# Fitting a nanobody to a CinA family protein

How can one small protein cover a greasy patch while also satisfying the charges around it? That was the problem posed by this site on a CinA family protein from Gammaproteobacteria, where helices and nearby loops presented hydrophobic side chains alongside carboxylates and amides.

The target sequence, possibly a single domain: MQDIARNVVKNAINCKVNLSVAESCTGGLISKLITDIPGSSNCFSQGLVTYSDDAKTKLLGINTEDLLRFGAVSEFTAKKMAERVAKINNSDFSLAVTGIAGPTGGTVEKPVGTVWIAWGVKIQDKFALESELFVFSGDRNEIRNQSAIMALLGINERIKISKSV

The starting nanobody: QVQLQESGGGLVQAGGSLRLSCAVSGIIFSKAVLYWYRQAPGKQRELVAIILNAVNTYYADSAKGRFTISRDNTKNTVYLQMDNLKPEDTAVYYCNALWNDEEYWGQGTQVTVSS

Co-folded model of the target and the binder:
Amino acid sequence: MQDIARNVVKNAINCKVNLSVAESCTGGLISKLITDIPGSSNCFSQGLVTYSDDAKTKLLGINTEDLLRFGAVSEFTAKKMAERVAKINNSDFSLAVTGIAGPTGGTVEKPVGTVWIAWGVKIQDKFALESELFVFSGDRNEIRNQSAIMALLGINERIKISKSV
Amino acid sequence: QVQLQESGGGLVQAGGSLRLSCAVSGIIFSKAVLYWYRQAPGKQRELVAIILNAVNTYYADSAKGRFTISRDNTKNTVYLQMDNLKPEDTAVYYCNALWNDEEYWGQGTQVTVSS
């Protein structure tokens, strides 16, 4: 995990881009992994932990009716979290993670380990949003760690692609 | 005690194939995240591939379409199948495991690709 976070920080600084993070099920783990890297303040100023639906509304401005309609663990909500955290922080890149780390809270349709990850890339005055659904295995910590790994890999790839244009 | 032992490296001509293996002991292997890294002389260590479980994998751009990571939970072994090898793939390849919030490293296996 630390080598992945180190590469994210290095590439973000080299490209002179700013990052923002919105976390739910990971509880601040991704923000910690980034801030563990010396010099991360040059590319990262804010991670928001929106652990509850109310926090998603109050901190990110996500509509309460949309949260009820789509659910907190959904493609819609993950993309909205990534979009909103980037806009609030005026960031070039963003990531968001929302999911079911367990041991409870799963359903047949969304079992424990269901995690949506979204990435935002600023293009001109708009954001390009992409997302991916994962169903991770393991306990609560293992699901959170796997979520952090994939979120950091995804933002790093998008930073690297922007450089290679 | 946790042990990671890489094998399957060696000398191969460009365009050839190698299969690396990493036998892991002292952990609950089925719960581990498994990685392959490589380090060429004078370069920083770089990620090659990750396998989270049987369906969740990640590949660096340099590996996509040529390398395949897989795991056998009955043998506690992670593999890297490397096809269409190029001289720039020459490196020491390291196995790495994340288990129980700790990371464990193998000693590495040398891969040399001649033109």
């Amino acid at each position: 995990m630390q080598d992945i976070a180190r590469n994210v920080v290095k590439n973000a600084i080299n490209c002179k881009v700013n990052l923002s993070v919105a976390e739910s099920c990971t509880g601040g783990l991704i923000s910690k992994l980034i801030t563990d890297i010396p010099g991360s303040s040059n590319c990262f100023s804010q991670g928001l932990v929106t652990y509850s639906d109310d926090a998603k509304t109050k901190l990110l401005g996500i509509n309460t009716e949309d949260l009820l309609r789509f659910g907190a663990v959904s493609e819609f909500t993950a993309k909205k979290m990534a979009e909103r955290v980037a806009k609030i922080n005026n960031s070039d890149f963003s990531l968001a993670v929302t999911g079911i780390a367990g041991p409870t809270g799963g359903t047949v349709e969304k079992p424990v380990g269901t995690v949506w990850i979204a990435w935002g890339v600023k293009i001109q005055d708009k954001f390009a949003l992409e997302s991916e659904l994962f169903v991770f295995s393991g306990d609560r910590n293992e699901i959170r760690n796997q979520s952090a790994i994939m979120a950091l890999l995804g933002i790093n790839e998008r930073i690297k692609i922007s450089k290679s244009v | 005690q946790v042990q990671l032992q890489e094998s399957g490296g060696g000398l191969v001509q460009a365009g050839g194939s190698l299969r690396l293996s990493c036998a892991v002991s002292g952990i609950i292997f089925s719960k581990a995240v498994l990685y392959w890294y490589r380090q060429a002389p004078g370069k920083q260590r770089e990620l090659v591939a990750i396998i989270l479980n049987a369906v969740n994998t990640y590949y660096a751009d340099s590996a996509k379409g040529r390398f395949t990571i897989s795991r056998d939970n009955t043998k506690n072994t992670v593999y890297l199948q490397m096809d269409n090898l190029k001289p720039e793939d020459t490196a020491v390849y390291y196995c790495n495991a994340l288990w129980n919030d700790e990371e464990y490293w193998g000693q590495g296996t040398q891969v040399t690709v001649s033109s």

Residues are numbered sequentially along each chain, without an antibody numbering scheme. Every structure and verdict here came from a model's picture of the interface, with nothing measured at the bench. Each design was built from the best one so far, which we will call the reference.

## 1. K31R, A54Q and Y58W

We began with three substitutions. In the binder's CDR1, Lys31 lay against the target's Glu142. In CDR2, Ala54 had no lasting contact, while Tyr58 rested on the target's Leu153 and Glu157 and hydrogen-bonded to the latter.

Predicted binding was stronger, and this design became the reference. Arg31 formed salt bridges with the target's Asp139 and Glu142, and Gln54 stayed free. Trp58 traded the hydrogen bond for packing on the target's Met150 and Leu153, and framework Leu47 met the target's Ile4. Charge pairing or hydrophobic coverage might have helped, but no single substitution could be credited.

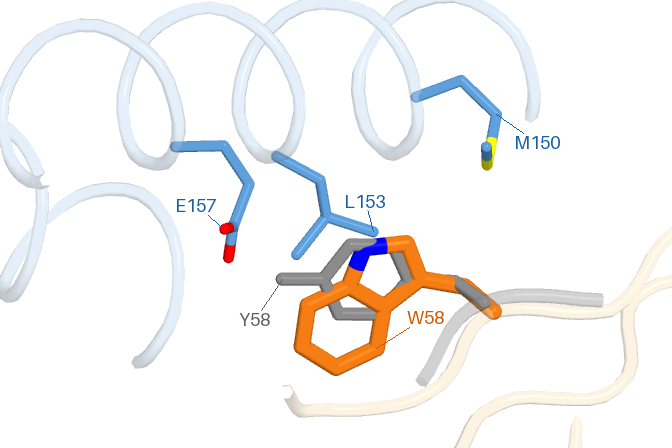
Y58W beside the target's Met150, Leu153 and Glu157, with the old side chain gray, the new one orange and target residues blue, as in every close-up. Dashes in these pictures mark polar contacts in a single prediction; the discussion ignores those that don't recur across predictions.

## 2. D101T

Over in CDR3, the binder's Asp101 hydrogen-bonded to the target's Asn141 and Asn145. With threonine there, the design ranked worse. Thr101 kept no stable contact, probably because a lone hydroxyl could not replace a carboxylate accepting bonds from neighboring amides.

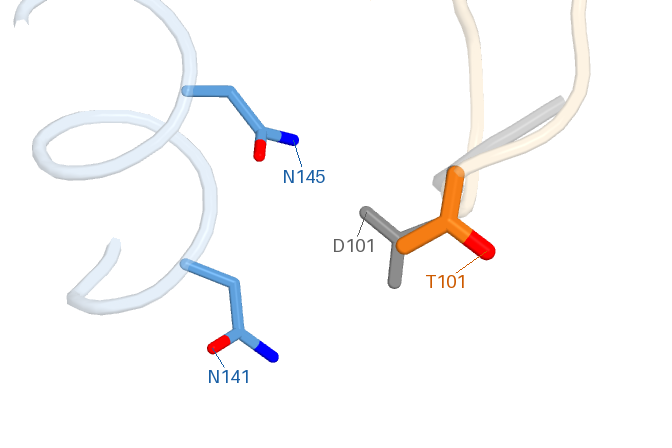
D101T with the target's Asn141 and Asn145.

## 3. L52R, L98I and D101E

The binder's Leu52, in CDR2, nestled against the target's Phe136, Gln146 and Met150. In CDR3, Leu98 touched the target's Met1, and Asp101 held its asparagine partners.

The calculation strongly disfavored this combination and found no reliable binding arrangement. Putting a charge into a largely greasy site was a plausible cause, though either CDR3 substitution could have contributed.

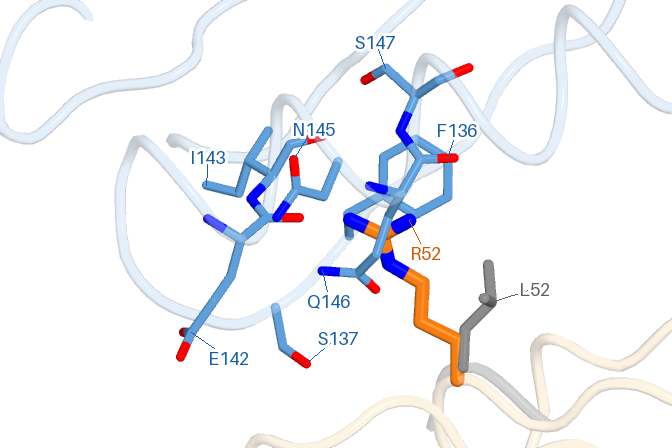
L52R, overlaid on the reference pose, near target residues including Phe136, Glu142 and Gln146.

## 4. R31S, N56I and L98I

Here the binder's Arg31 had been paired with the target's Asp139 and Glu142. Asn56 in CDR2 only grazed the target's Phe134, Val135 and Phe136, and Leu98 sat on its Met1.

This was expected to be a far weaker binder, and the model could not place it with confidence. Serine cannot form salt bridges, which offered one explanation. Notice, though, that L98I was also present in design 3.

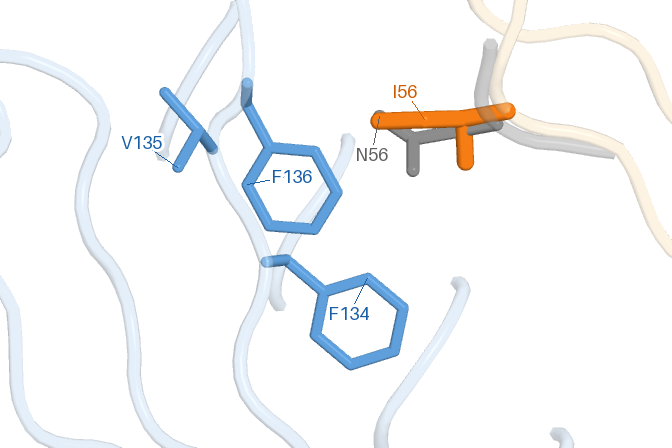
N56I, overlaid on the reference pose, beside the target's Phe134, Val135 and Phe136.

## 5. Y35W, I50A and L52Y

The binder's Tyr35, in CDR1, brushed the target's Met1, Ile4 and Ile149. Ile50, in CDR2, skimmed the target's Ile4, Ile149 and Leu153, while Leu52 filled its site by Phe136.

A large predicted loss followed, with no dependable pose. The enlarged side chains may have crowded the interface, or alanine may have left a hollow; these effects could not be separated.

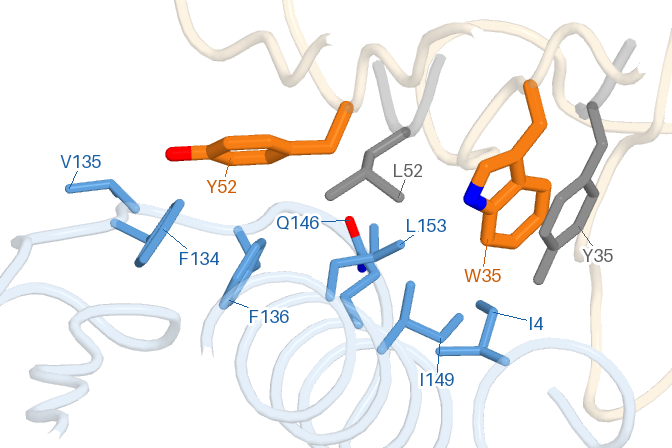
L52Y and Y35W among target residues including Ile4, Phe136, Gln146 and Ile149.

## 6. R31K, V33I and W58Y

In the reference, Arg31 bridged the target's Asp139 and Glu142, Val33 in CDR1 leaned on the target's Ile149, and Trp58 covered its Met150 and Leu153.

Predicted binding was essentially unchanged, so the reference stayed. Lys31 kept the salt bridge to Asp139, Ile33 additionally reached the target's Gln146, and Tyr58 hydrogen-bonded to the target's Glu157. Elsewhere, the binder's Asn53, Leu98 and Glu103 picked up contacts, while its Leu47 and Leu52 lost some packing. The gains and losses apparently balanced.

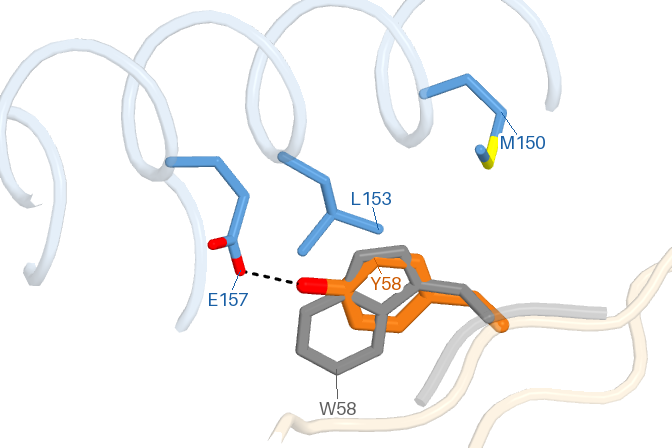
W58Y with the target's Met150, Leu153 and Glu157.

## 7. E103D

The binder's Glu103, in CDR3, hydrogen-bonded to the backbone of the target's Met1. Shortening it by one methylene was disfavored by the calculation. Asp103 hardly reached Met1, suggesting that the same charge was not enough without the length to deliver it.

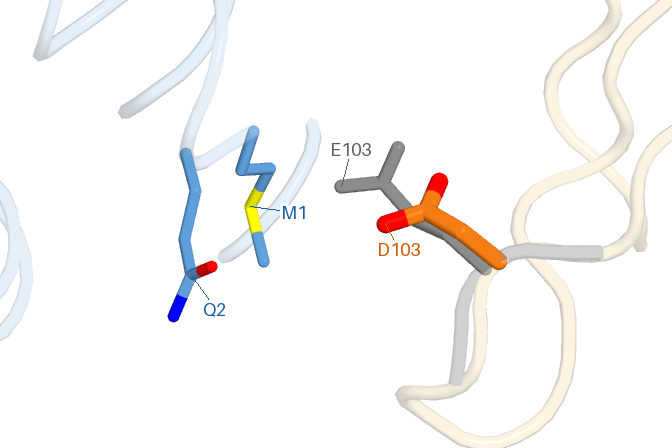
E103D beside the target's Met1 and Gln2.

## 8. W58Y

Now the binder's Trp58, lying on the target's Met150 and Leu153, was changed alone. The design ranked about level with the reference, which was kept.

Tyr58 packed on Leu153 and regained its hydrogen bond to the target's Glu157, while the binder's Leu47 lost touch with the target's Ile4. Either aromatic seemed adequate, so tryptophan alone probably did not explain the gain in design 1.

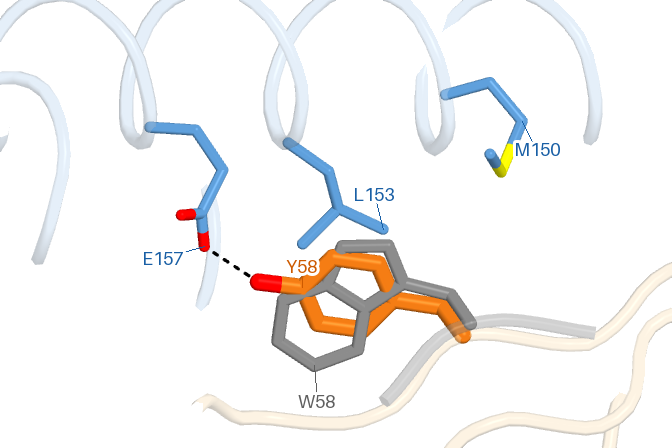
W58Y against the target's Met150, Leu153 and Glu157.

## 9. I50Y

The binder's Ile50 made only glancing contact with the target's Ile4, Ile149 and Leu153. With tyrosine in its place, predicted binding was much weaker, and no trustworthy pose emerged. Light contact evidently need not mean spare room: the ring probably did not fit.

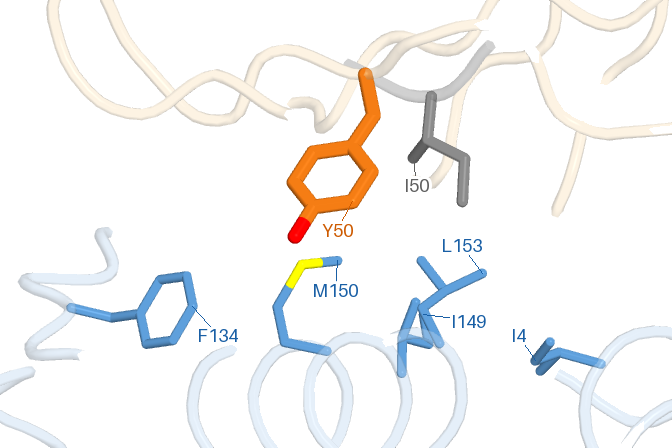
I50Y among the target's Ile4, Phe134, Ile149, Met150 and Leu153.

## 10. I50V

The same isoleucine, still skimming that hydrophobic patch, was next replaced by valine. This design was expected to be a stronger binder and became the reference.

Val50 merely brushed the target's Leu153, so added contacts did not explain the gain. A smaller side chain may have let its neighbors settle, which would also fit the result with tyrosine.

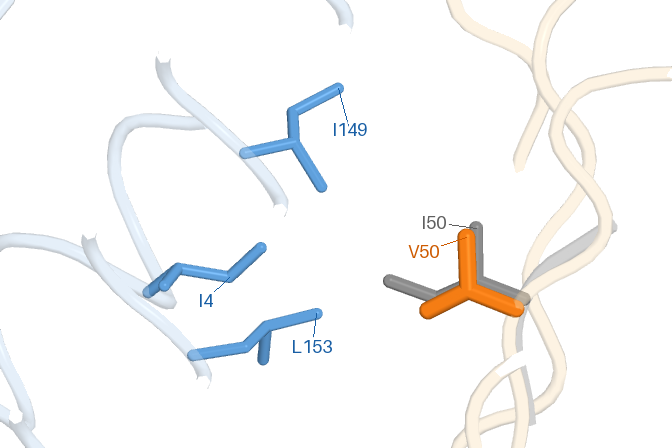
I50V near the target's Ile4, Ile149 and Leu153.

## 11. V50I, L98I and D101N

Before these substitutions, the binder's Val50 grazed the target's Leu153, Leu98 rested on its Met1, and Asp101 bonded to its Asn141 and Asn145.

The design ranked far worse and could not be docked convincingly. Ile50 had supported a pose before, so suspicion fell on the altered branching at position 98 or the lost charge at 101. L98I had again accompanied a large loss, but never on its own.

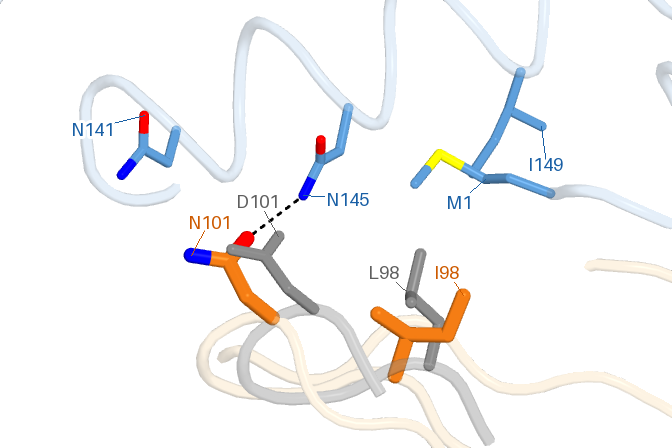
D101N and L98I with the target's Met1, Asn141, Asn145 and Ile149.

## 12. L98P

The binder's Leu98, packed against the target's Met1, was exchanged for proline. The result was a large predicted loss, with the binder's placement left uncertain. Proline both removes leucine's reach and constrains the backbone, so it may have distorted CDR3 as well as sacrificing the contact.

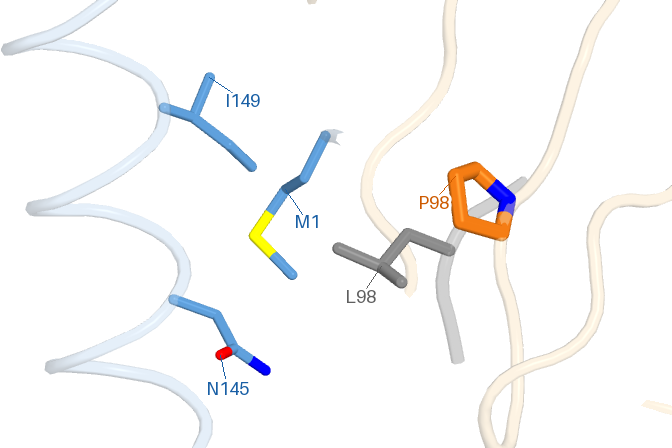
L98P near the target's Met1, Asn145 and Ile149.

## 13. V33I

The binder's Val33 sat against the target's Ile149. When it alone became isoleucine, predicted binding was weaker.

Ile33 touched both Ile149 and the target's Gln146, so the contacts offered no obvious explanation. The extra carbon may have caused crowding that was offset in design 6, where positions 31, 50 and 58 differed.

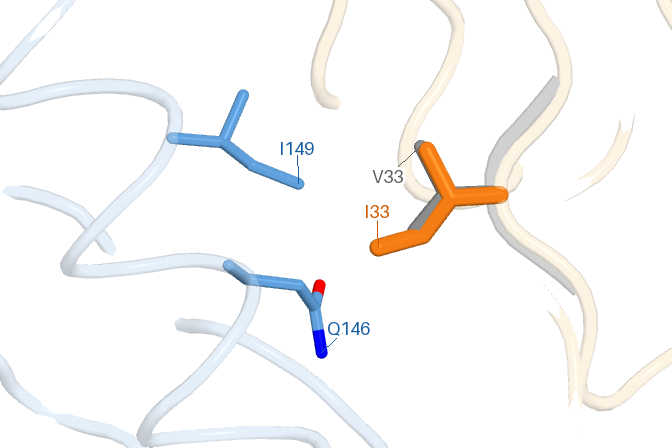
V33I beside the target's Gln146 and Ile149.

## 14. R31Y

We returned to the binder's Arg31 and its salt bridges with the target's Asp139 and Glu142. Tyrosine here was strongly disfavored by the calculation.

Tyr31 still packed on Glu142, but the salt bridges were gone. Together with the tolerance for lysine in design 6, this suggested that positive charge mattered more than bulk.

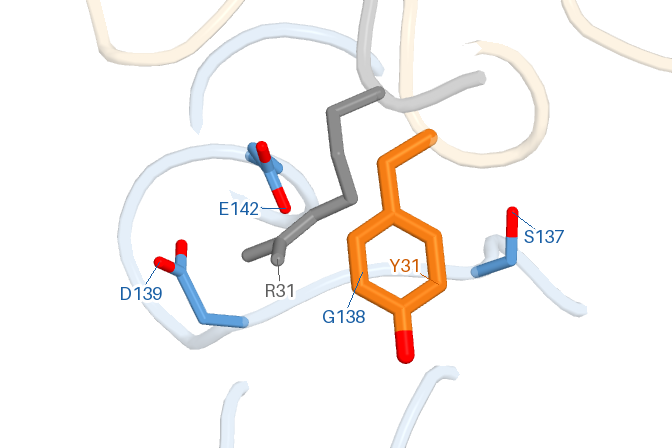
R31Y with the target's Ser137, Gly138, Asp139 and Glu142.

## 15. W58V

In the current reference, the binder's Trp58 spanned the target's Met150, Leu153 and Glu157. The valine version ranked worse.

Val58 retained Met150 and Leu153 but no longer reached Glu157. The binder's Gln44, Glu103 and Trp105 gained contacts, while its Leu47 lost the target's Ile4 and its Asp101 lost the bond to the target's Asn141. A broad ring, whether tryptophan or tyrosine, probably seated the binder better.

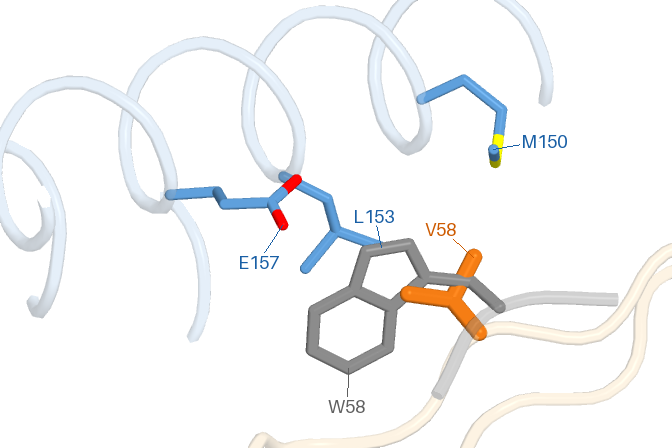
W58V against the target's Met150, Leu153 and Glu157.

## 16. L98A

The binder's Leu98, resting on the target's Met1, was trimmed to alanine. This was expected to be a much weaker binder. Ala98 made no persistent target contact. Since alanine lacks proline's backbone constraint, the leucine side chain itself appeared important, whether for packing or for supporting CDR3.

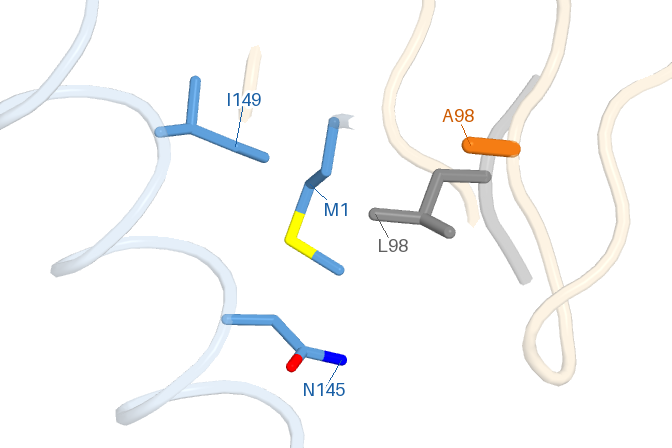
L98A near the target's Met1, Asn145 and Ile149.

## What this target wanted

Design 10 was the best overall, carrying K31R, I50V, A54Q and Y58W. It ranked better than the start, and its interface was predicted with confidence.

Its sequence: QVQLQESGGGLVQAGGSLRLSCAVSGIIFSRAVLYWYRQAPGKQRELVAVILNQVNTWYADSAKGRFTISRDNTKNTVYLQMDNLKPEDTAVYYCNALWNDEEYWGQGTQVTVSS

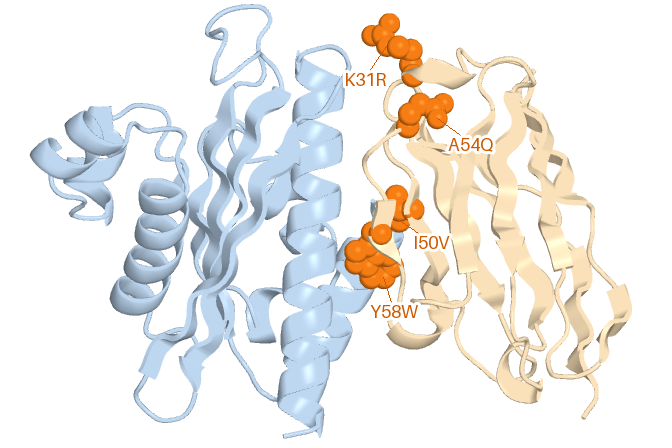
The whole final complex, with the target pale blue, the binder pale orange and side chains that differ from the start as orange spheres.

So what did the predictions favor? On the polar side, they favored a positive charge at binder position 31, facing the target's Asp139 and Glu142. They preferred aspartate at 101 for the target's asparagines, and glutamate at 103, long enough to reach the backbone of the target's Met1.

On the hydrophobic side, they favored valine at binder positions 33 and 50, leucine at 98, and an aromatic ring at 58 over the target's Leu153. The binder's Leu52 stayed against the target's Phe136 and Met150, although it was never varied alone. Framework contacts, including the salt bridge from the binder's Arg45 to the target's Asp3, went untested.

The calculations argued against bulk at position 50, removing the charge at 31, and shortening the side chains at 58, 98 or 103. Across these predictions, a side chain of the right size and charge counted for more than one that simply touched more of the target.